# Substitutions in a minibinder against a Bacteroidota peroxiredoxin

The binder covers a surface of thioredoxin-dependent peroxiredoxin from Bacteroidota where a loop runs into a cysteine-bearing helix, beside strands that expose both hydrophobic and charged side chains.

Target sequence: MNIKVGEKLPEFELPNEKEEFVSNNSLLGSKYVLFFYPKDDSPGCTKEACSIRDNFRDIKKRGYKIFGVSPDKSKKHQKFIDKYEFQYSLLADTEKKMIMDFGLWGPKKFMGREITGVYRTTVIVDENGVVSSIIKKVVTKSHGEQILAELDAIEADSASVS

Starting minibinder, 89 residues: DENEAFAAGLSPEERRRARREARRLAREVIRQLRSHDYPDGDDPLDLLIQQIPQYGVSPEVRYLALFLRPHISAENRREIEAAIEANAR

Co-folded model of the target and the binder:
Amino acid sequence: MNIKVGEKLPEFELPNEKEEFVSNNSLLGSKYVLFFYPKDDSPGCTKEACSIRDNFRDIKKRGYKIFGVSPDKSKKHQKFIDKYEFQYSLLADTEKKMIMDFGLWGPKKFMGREITGVYRTTVIVDENGVVSSIIKKVVTKSHGEQILAELDAIEADSASVS
Amino acid sequence: DENEAFAAGLSPEERRRARREARRLAREVIRQLRSHDYPDGDDPLDLLIQQIPQYGVSPEVRYLALFLRPHISAENRREIEAAIEANAR
Repeated sequence: MNIKVGEKLPEFELPNEKEEFVSNNSLLGSKYVLFFYPKDDSPGCTKEACSIRDNFRDIKKRGYKIFGVSPDKSKKHQKFIDKYEFQYSLLADTEKKMIMDFGLWGPKKFMGREITGVYRTTVIVDENGVVSSIIKKVVTKSHGEQILAELDAIEADSASVS
Repeated sequence: DENEAFAAGLSPEERRRARREARRLAREVIRQLRSHDYPDGDDPLDLLIQQIPQYGVSPEVRYLALFLRPHISAENRREIEAAIEANAR
């Protein structure tokens, strides 16, 4: 994994579901959540994305934008959003450049065979483009709640210092 | 009550071998699903769906999907069957 708390993210620029480009520079001044997942409309990814949808209002109230990232094309992202009524955007990393630059692409084992895929990971980023937190152990069915708990921890740490 | 139409071209021995392997795999997948939470969020059904394009739709995969049916939701059945259909030759 090539990302670390307290450091800036590697550079990225990707189209969303509407083919509008989103980048580090376009997000400066905003806090945001990136959740990386393997594939649109698969069982675990659907649970994860729906849990985030169900908690979207509370995450937004904390001042965070939300972006999902997968290798799926923009058109497939738009279908996924329409099917489950997501209020947030999905970024199309079709070349896997962002996923690989973040170190989130690699081997997994299943049924005695090695497959290669996206490591399910969530990254929380401050308004200066600096990583505030990384959630590596994603619980798909309650991931929205996981994010909110992590935001609470970040804010508690900020309040105790400042 | 198993739909084995896909196995019509297999010898009896090939069919028995594919079924045996698929039952072993189904038991393992069911065990993992019952734990509810996975390290790194790797739901075994997602892994199955990711594996299909990389290795194709073998008799073992078709029997696995058949044996998993009573243990997974209707939506998950449809998603696995769709992945199989999209990658069947």

All structures are modeled, so every effect on binding is a prediction, not a measurement. Each round alters the reference, the best design so far, and is compared with it.

1. The binder changes D to E at position 37, which has no steady contact, and E to T at position 75, which hydrogen-bonds to target Y84. By the model, binding is about as likely, and the reference stays. Neither new residue holds a contact, suggesting that the bond to Y84 is dispensable.

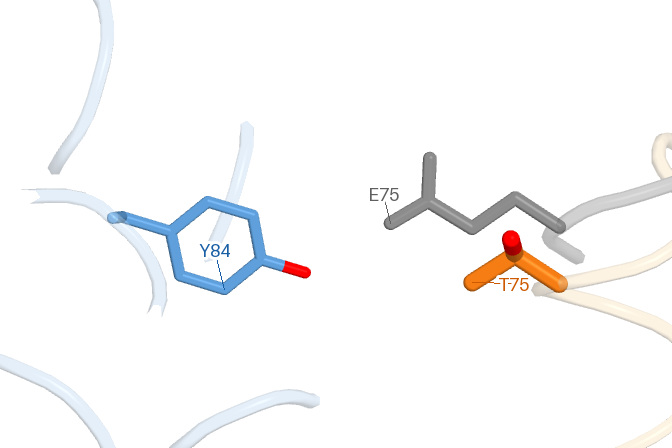
E to T at position 75 beside target Y84, with the old side chain gray, the new one orange and target residues blue. These views use one predicted model apiece and draw its polar contacts as dashes; the text follows the consensus of the predictions, so the two can differ.

2. L to E at position 25 accompanies Q to Y at position 51. The leucine touches target M111, and the glutamine F110 and I115. This variant is far more likely to bind, by the model, and becomes the reference. E25 still meets M111, while Y51 spans target F110, M111, R113 and I115. The ring's broader packing is a plausible cause, although neither substitution is tested alone.

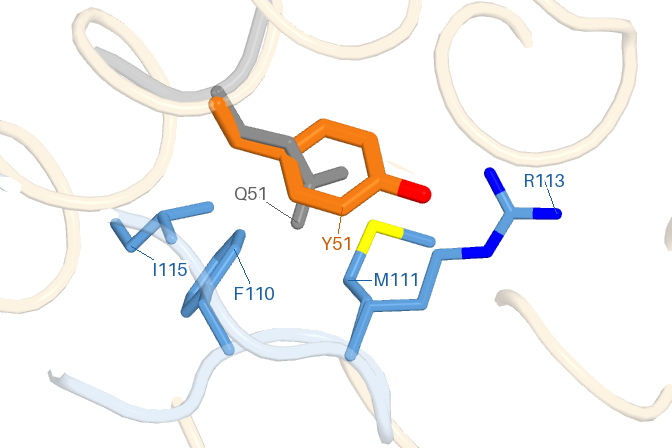
Q to Y at position 51, with target F110, M111, R113 and I115.

3. I to L at position 49 alters a side chain resting against target K39, S42 and P43. The modeled likelihood of binding hardly moves, and isoleucine stays. Leucine keeps S42 and P43, so either shape appears to serve.

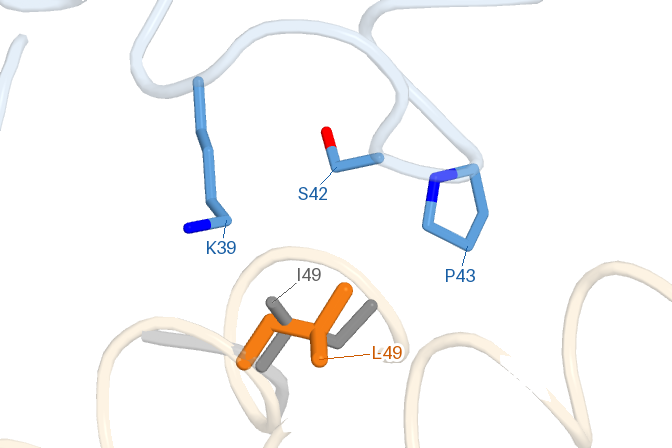
I to L at position 49, with target K39, S42 and P43.

4. E to T at position 25 shortens a residue lying against target M111. The model finds binding about equally likely, leaving the reference unchanged. Threonine only grazes M111, which suggests that this contact matters little.

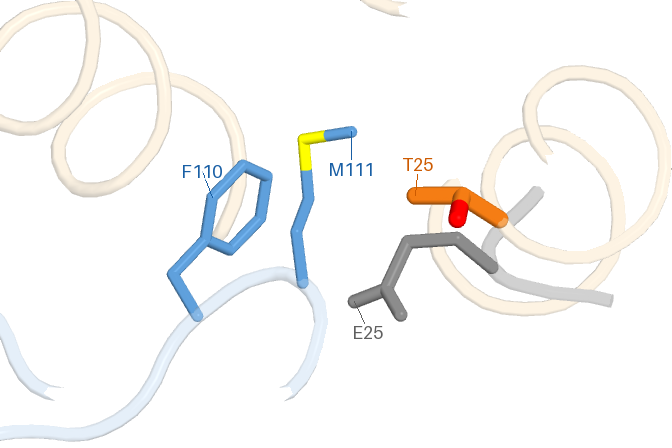
E to T at position 25, with target F110 and M111.

5. D to W at position 43 comes with Q to L at position 54. The aspartate touches target G44 and pairs with K47; the glutamine touches target I115 and hydrogen-bonds to the T116 backbone. Binding is far less likely, by the model, and both are dropped. W43 finds no steady partner, L54 keeps only I115, and binder D46 loses hold of G44. Lost polar contacts probably contribute, but the two effects cannot be separated.

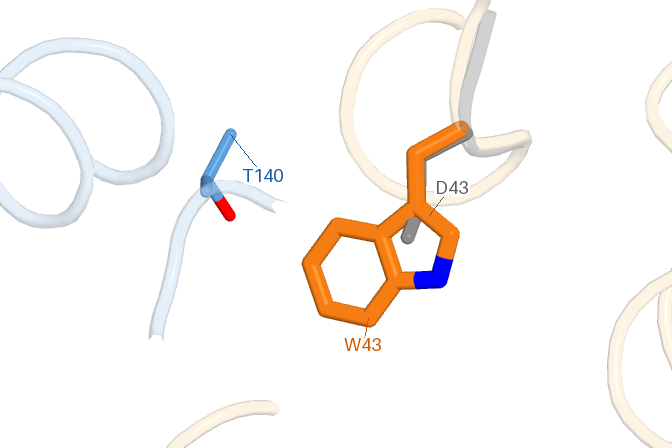
D to W at position 43, with target T140 and the old binder overlaid on the new pose.

6. D to S at position 42 replaces a loop residue that forms salt bridges with target K108 and R120. The model rates the variant less likely to bind, so aspartate remains. Serine merely brushes K108, presumably because a short, neutral side chain cannot complement this basic patch.

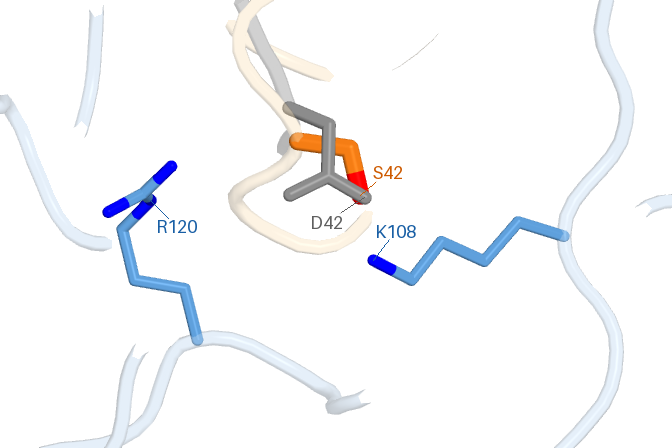
D to S at position 42, with target K108 and R120.

7. D to M at position 46 falls in the binder's second helix. The aspartate hydrogen-bonds to target S42 and the backbone of G44 and C45, and pairs with R120. By the model, binding becomes less likely, and the reference stands. Methionine instead rests against target P38, K39 and S42, and binder D43 loses its bridge to target K47. Nonpolar packing seems a poor exchange for a carboxylate at the start of a target helix, where backbone amides need acceptors.

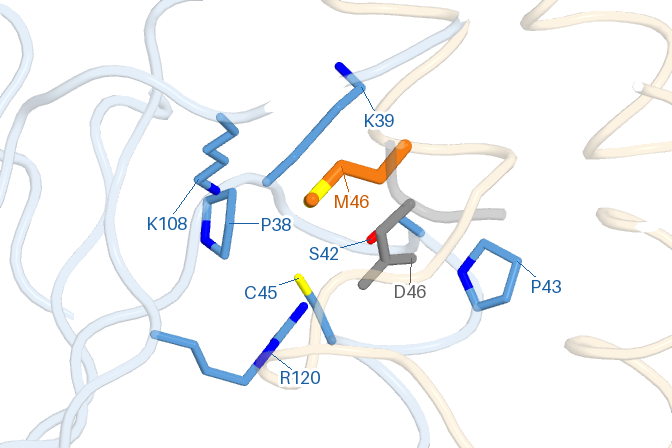
D to M at position 46, with target P38, K39, S42, C45 and R120.

8. D to A at position 43 joins L to F at position 48. The aspartate contacts target G44 and K47, the leucine target F110. The result is less likely to bind, by the model, and is set aside. Alanine scarcely reaches G44, while F48 keeps F110. Losing the K47 salt bridge would fit round 5 too, but neither round isolates it.

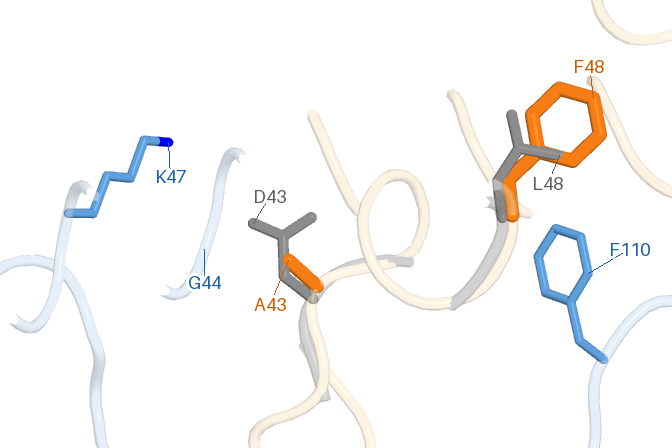
D to A at position 43 and L to F at position 48, with target G44, K47 and F110.

9. D to E at position 42 lengthens the partner of target K108 and R120, and E to R at position 60 replaces a residue grazing target M111. Predicted binding is about as likely as before, and neither is kept. E42 retains only the K108 bridge, which may suffice. R60 hydrogen-bonds to the M111 backbone but approaches target R113, where repulsion could offset any gain.

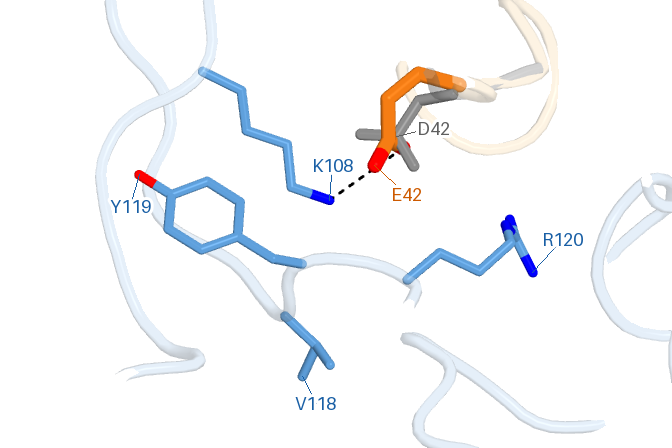
D to E at position 42, with target K108, V118, Y119 and R120.

10. D to W at position 46 replaces the aspartate held by target S42, G44, C45 and R120. The model makes this variant far less likely to bind, and it is discarded. Tryptophan touches only target P38 and K39, and the binder's bonds to target K47 and T116 also disappear. Its bulk probably disturbs neighboring contacts, compounding the loss of the carboxylate.

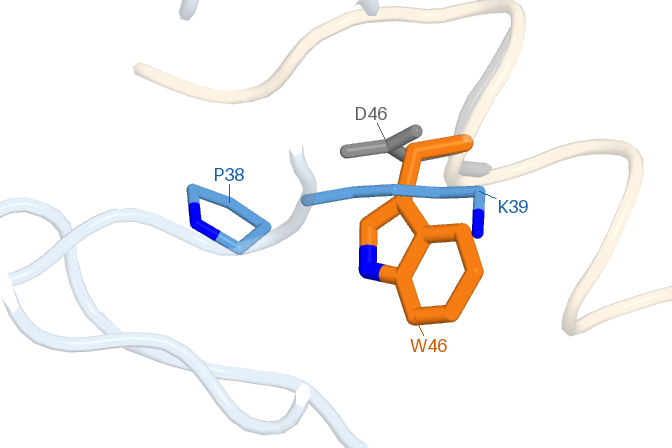
D to W at position 46, with target P38 and K39 and the old binder overlaid on the new pose.

11. L to F at position 47 enlarges a side chain touching target F110. Binding is neither clearly more nor less likely, by the model, so leucine stays. The ring reaches target K108 through F110 and R113 through I115, but binder L48 and Y51 lose F110. Packing appears to be redistributed without net gain.

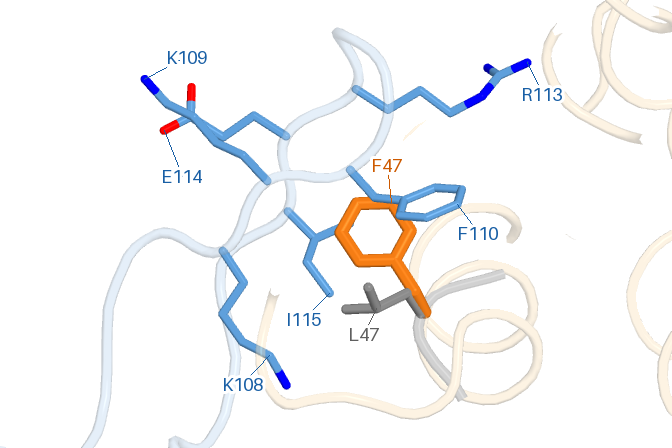
L to F at position 47, with target K108, K109, F110, R113, E114 and I115.

12. D to F at position 46 is paired with Q to V at position 54. The aspartate bonds to target S42, G44, C45 and R120; the glutamine contacts target I115 and T116. By the model, the design is less likely to bind, and neither is retained. F46 lies against target P38, K39 and S42, while V54 has no lasting contact. The missing carboxylate is a likely cause, though valine may contribute.

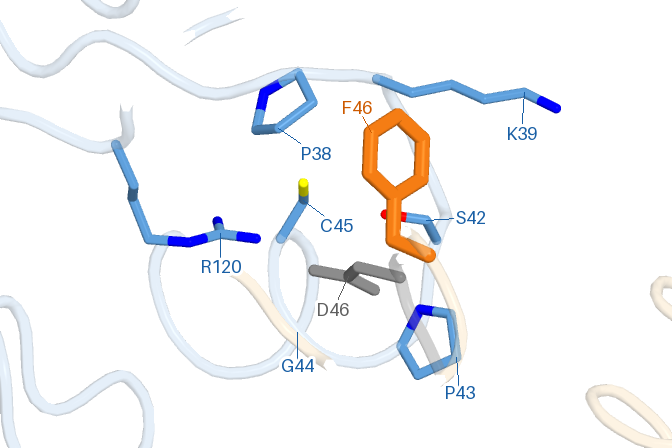
D to F at position 46, with target P38, K39, S42, G44, C45 and R120.

13. N to D at position 76 adds a charge where the binder's fourth helix touches target P43. The variant is more likely to bind, by the model, and becomes the reference. D76 still touches only P43, so its own contacts do not explain the gain. Elsewhere, binder D40 meets target K109, and binder Y51 hydrogen-bonds to target R113.

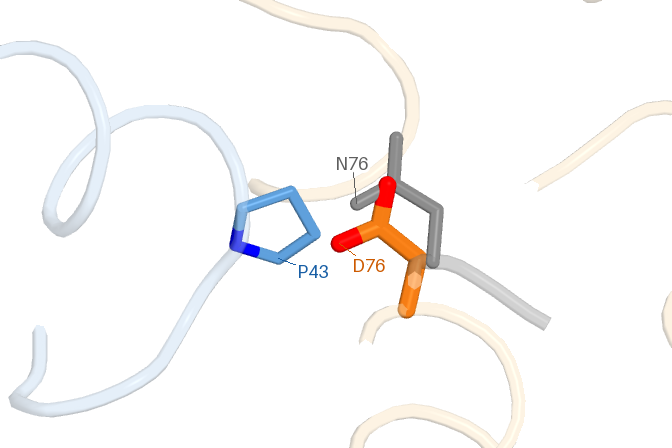
N to D at position 76, with target P43.

14. Q to N at position 50 shortens a residue that touches target P38 and hydrogen-bonds to K108. The model judges binding less likely, and glutamine stays. Asparagine turns to target I115 and the T116 backbone, apparently lacking the reach to keep the original partners.

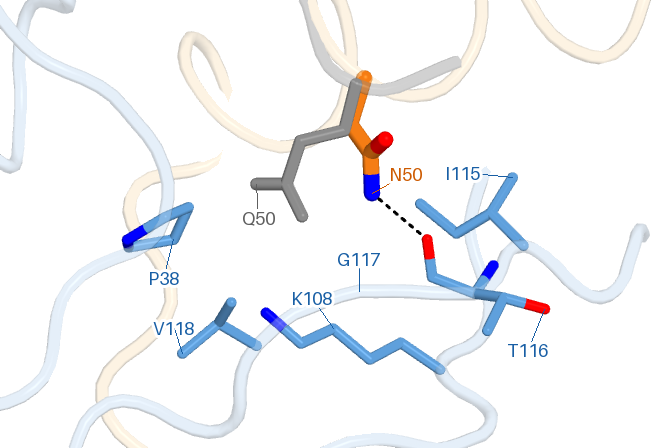
Q to N at position 50, with target P38, K108, I115 and T116.

15. D to N at position 46 puts an amide in place of the carboxylate bonded to target S42, G44, C45 and R120. Binding is far less likely, by the model, and the reference holds. Asparagine keeps only a hydrogen bond to the G44 backbone. Because its shape is so similar, the charge and paired acceptor oxygens of aspartate appear decisive.

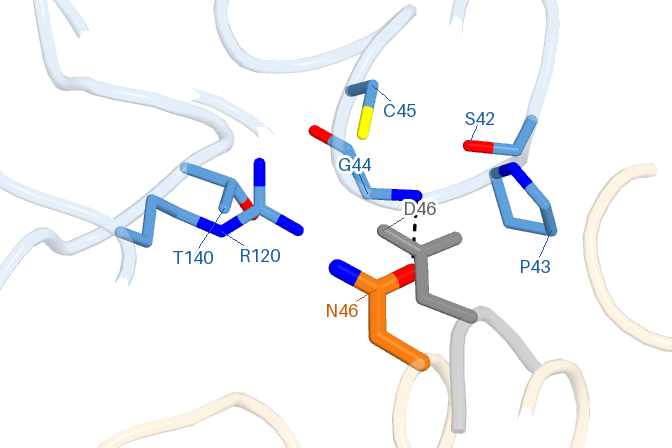
D to N at position 46, with target S42, G44, C45 and R120.

16. E to K at position 79 reverses the charge of a residue lying against target D41. By the model, this design is more likely to bind, and it becomes the reference. Lysine forms a salt bridge with D41, hydrogen-bonds to its backbone and to target T46 and Y84, and touches P43. Binder D76 also gains a bridge to target K47. Turning repulsion into attraction probably outweighs the nearby positive charge of target K83.

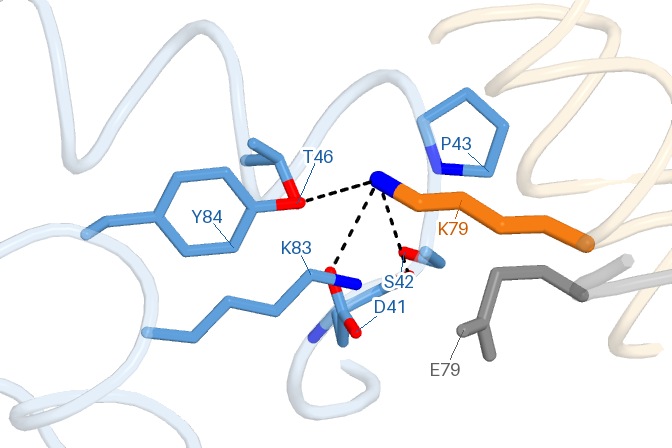
E to K at position 79, with target D41, P43, T46, K83 and Y84.

The best design overall comes from round 16 and carries E25, Y51, D76 and K79. By the model, it is far more likely to bind than the start, and its interface is predicted with confidence.

Final sequence: DENEAFAAGLSPEERRRARREARREAREVIRQLRSHDYPDGDDPLDLLIQYIPQYGVSPEVRYLALFLRPHISAEDRRKIEAAIEANAR

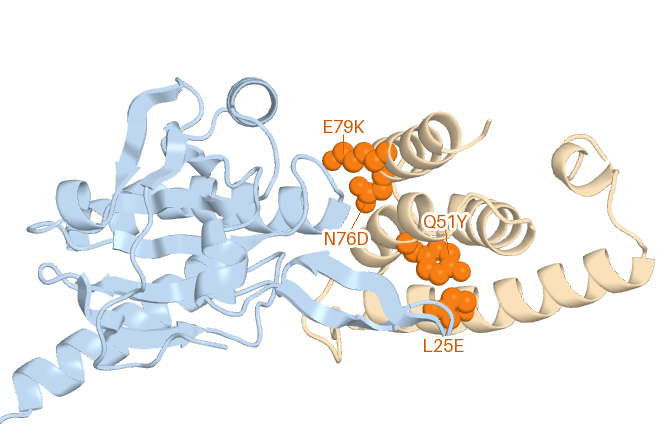
The final complex, with the target pale blue, the binder pale orange and side chains that differ from the start as orange spheres.

The predictions favor, above all, aspartate at binder position 46, facing target S42, G44, C45 and R120. Around it they favor an acid at 42 for target K108, probably another at 43 for target K47, and the reach of glutamine at 50. Tyrosine at 51 appears to suit the target's F110 to I115 patch, and glutamine at 54 its T116 backbone, though both inferences rest on paired substitutions. In the fourth helix, aspartate at 76 and lysine at 79 complement target K47 and D41. Binder positions 25, 47 and 49 show some tolerance. The predictions argue against neutral or bulky residues at 46, stripping the acidic loop of its charge, and placing an acid at 79 beside target D41.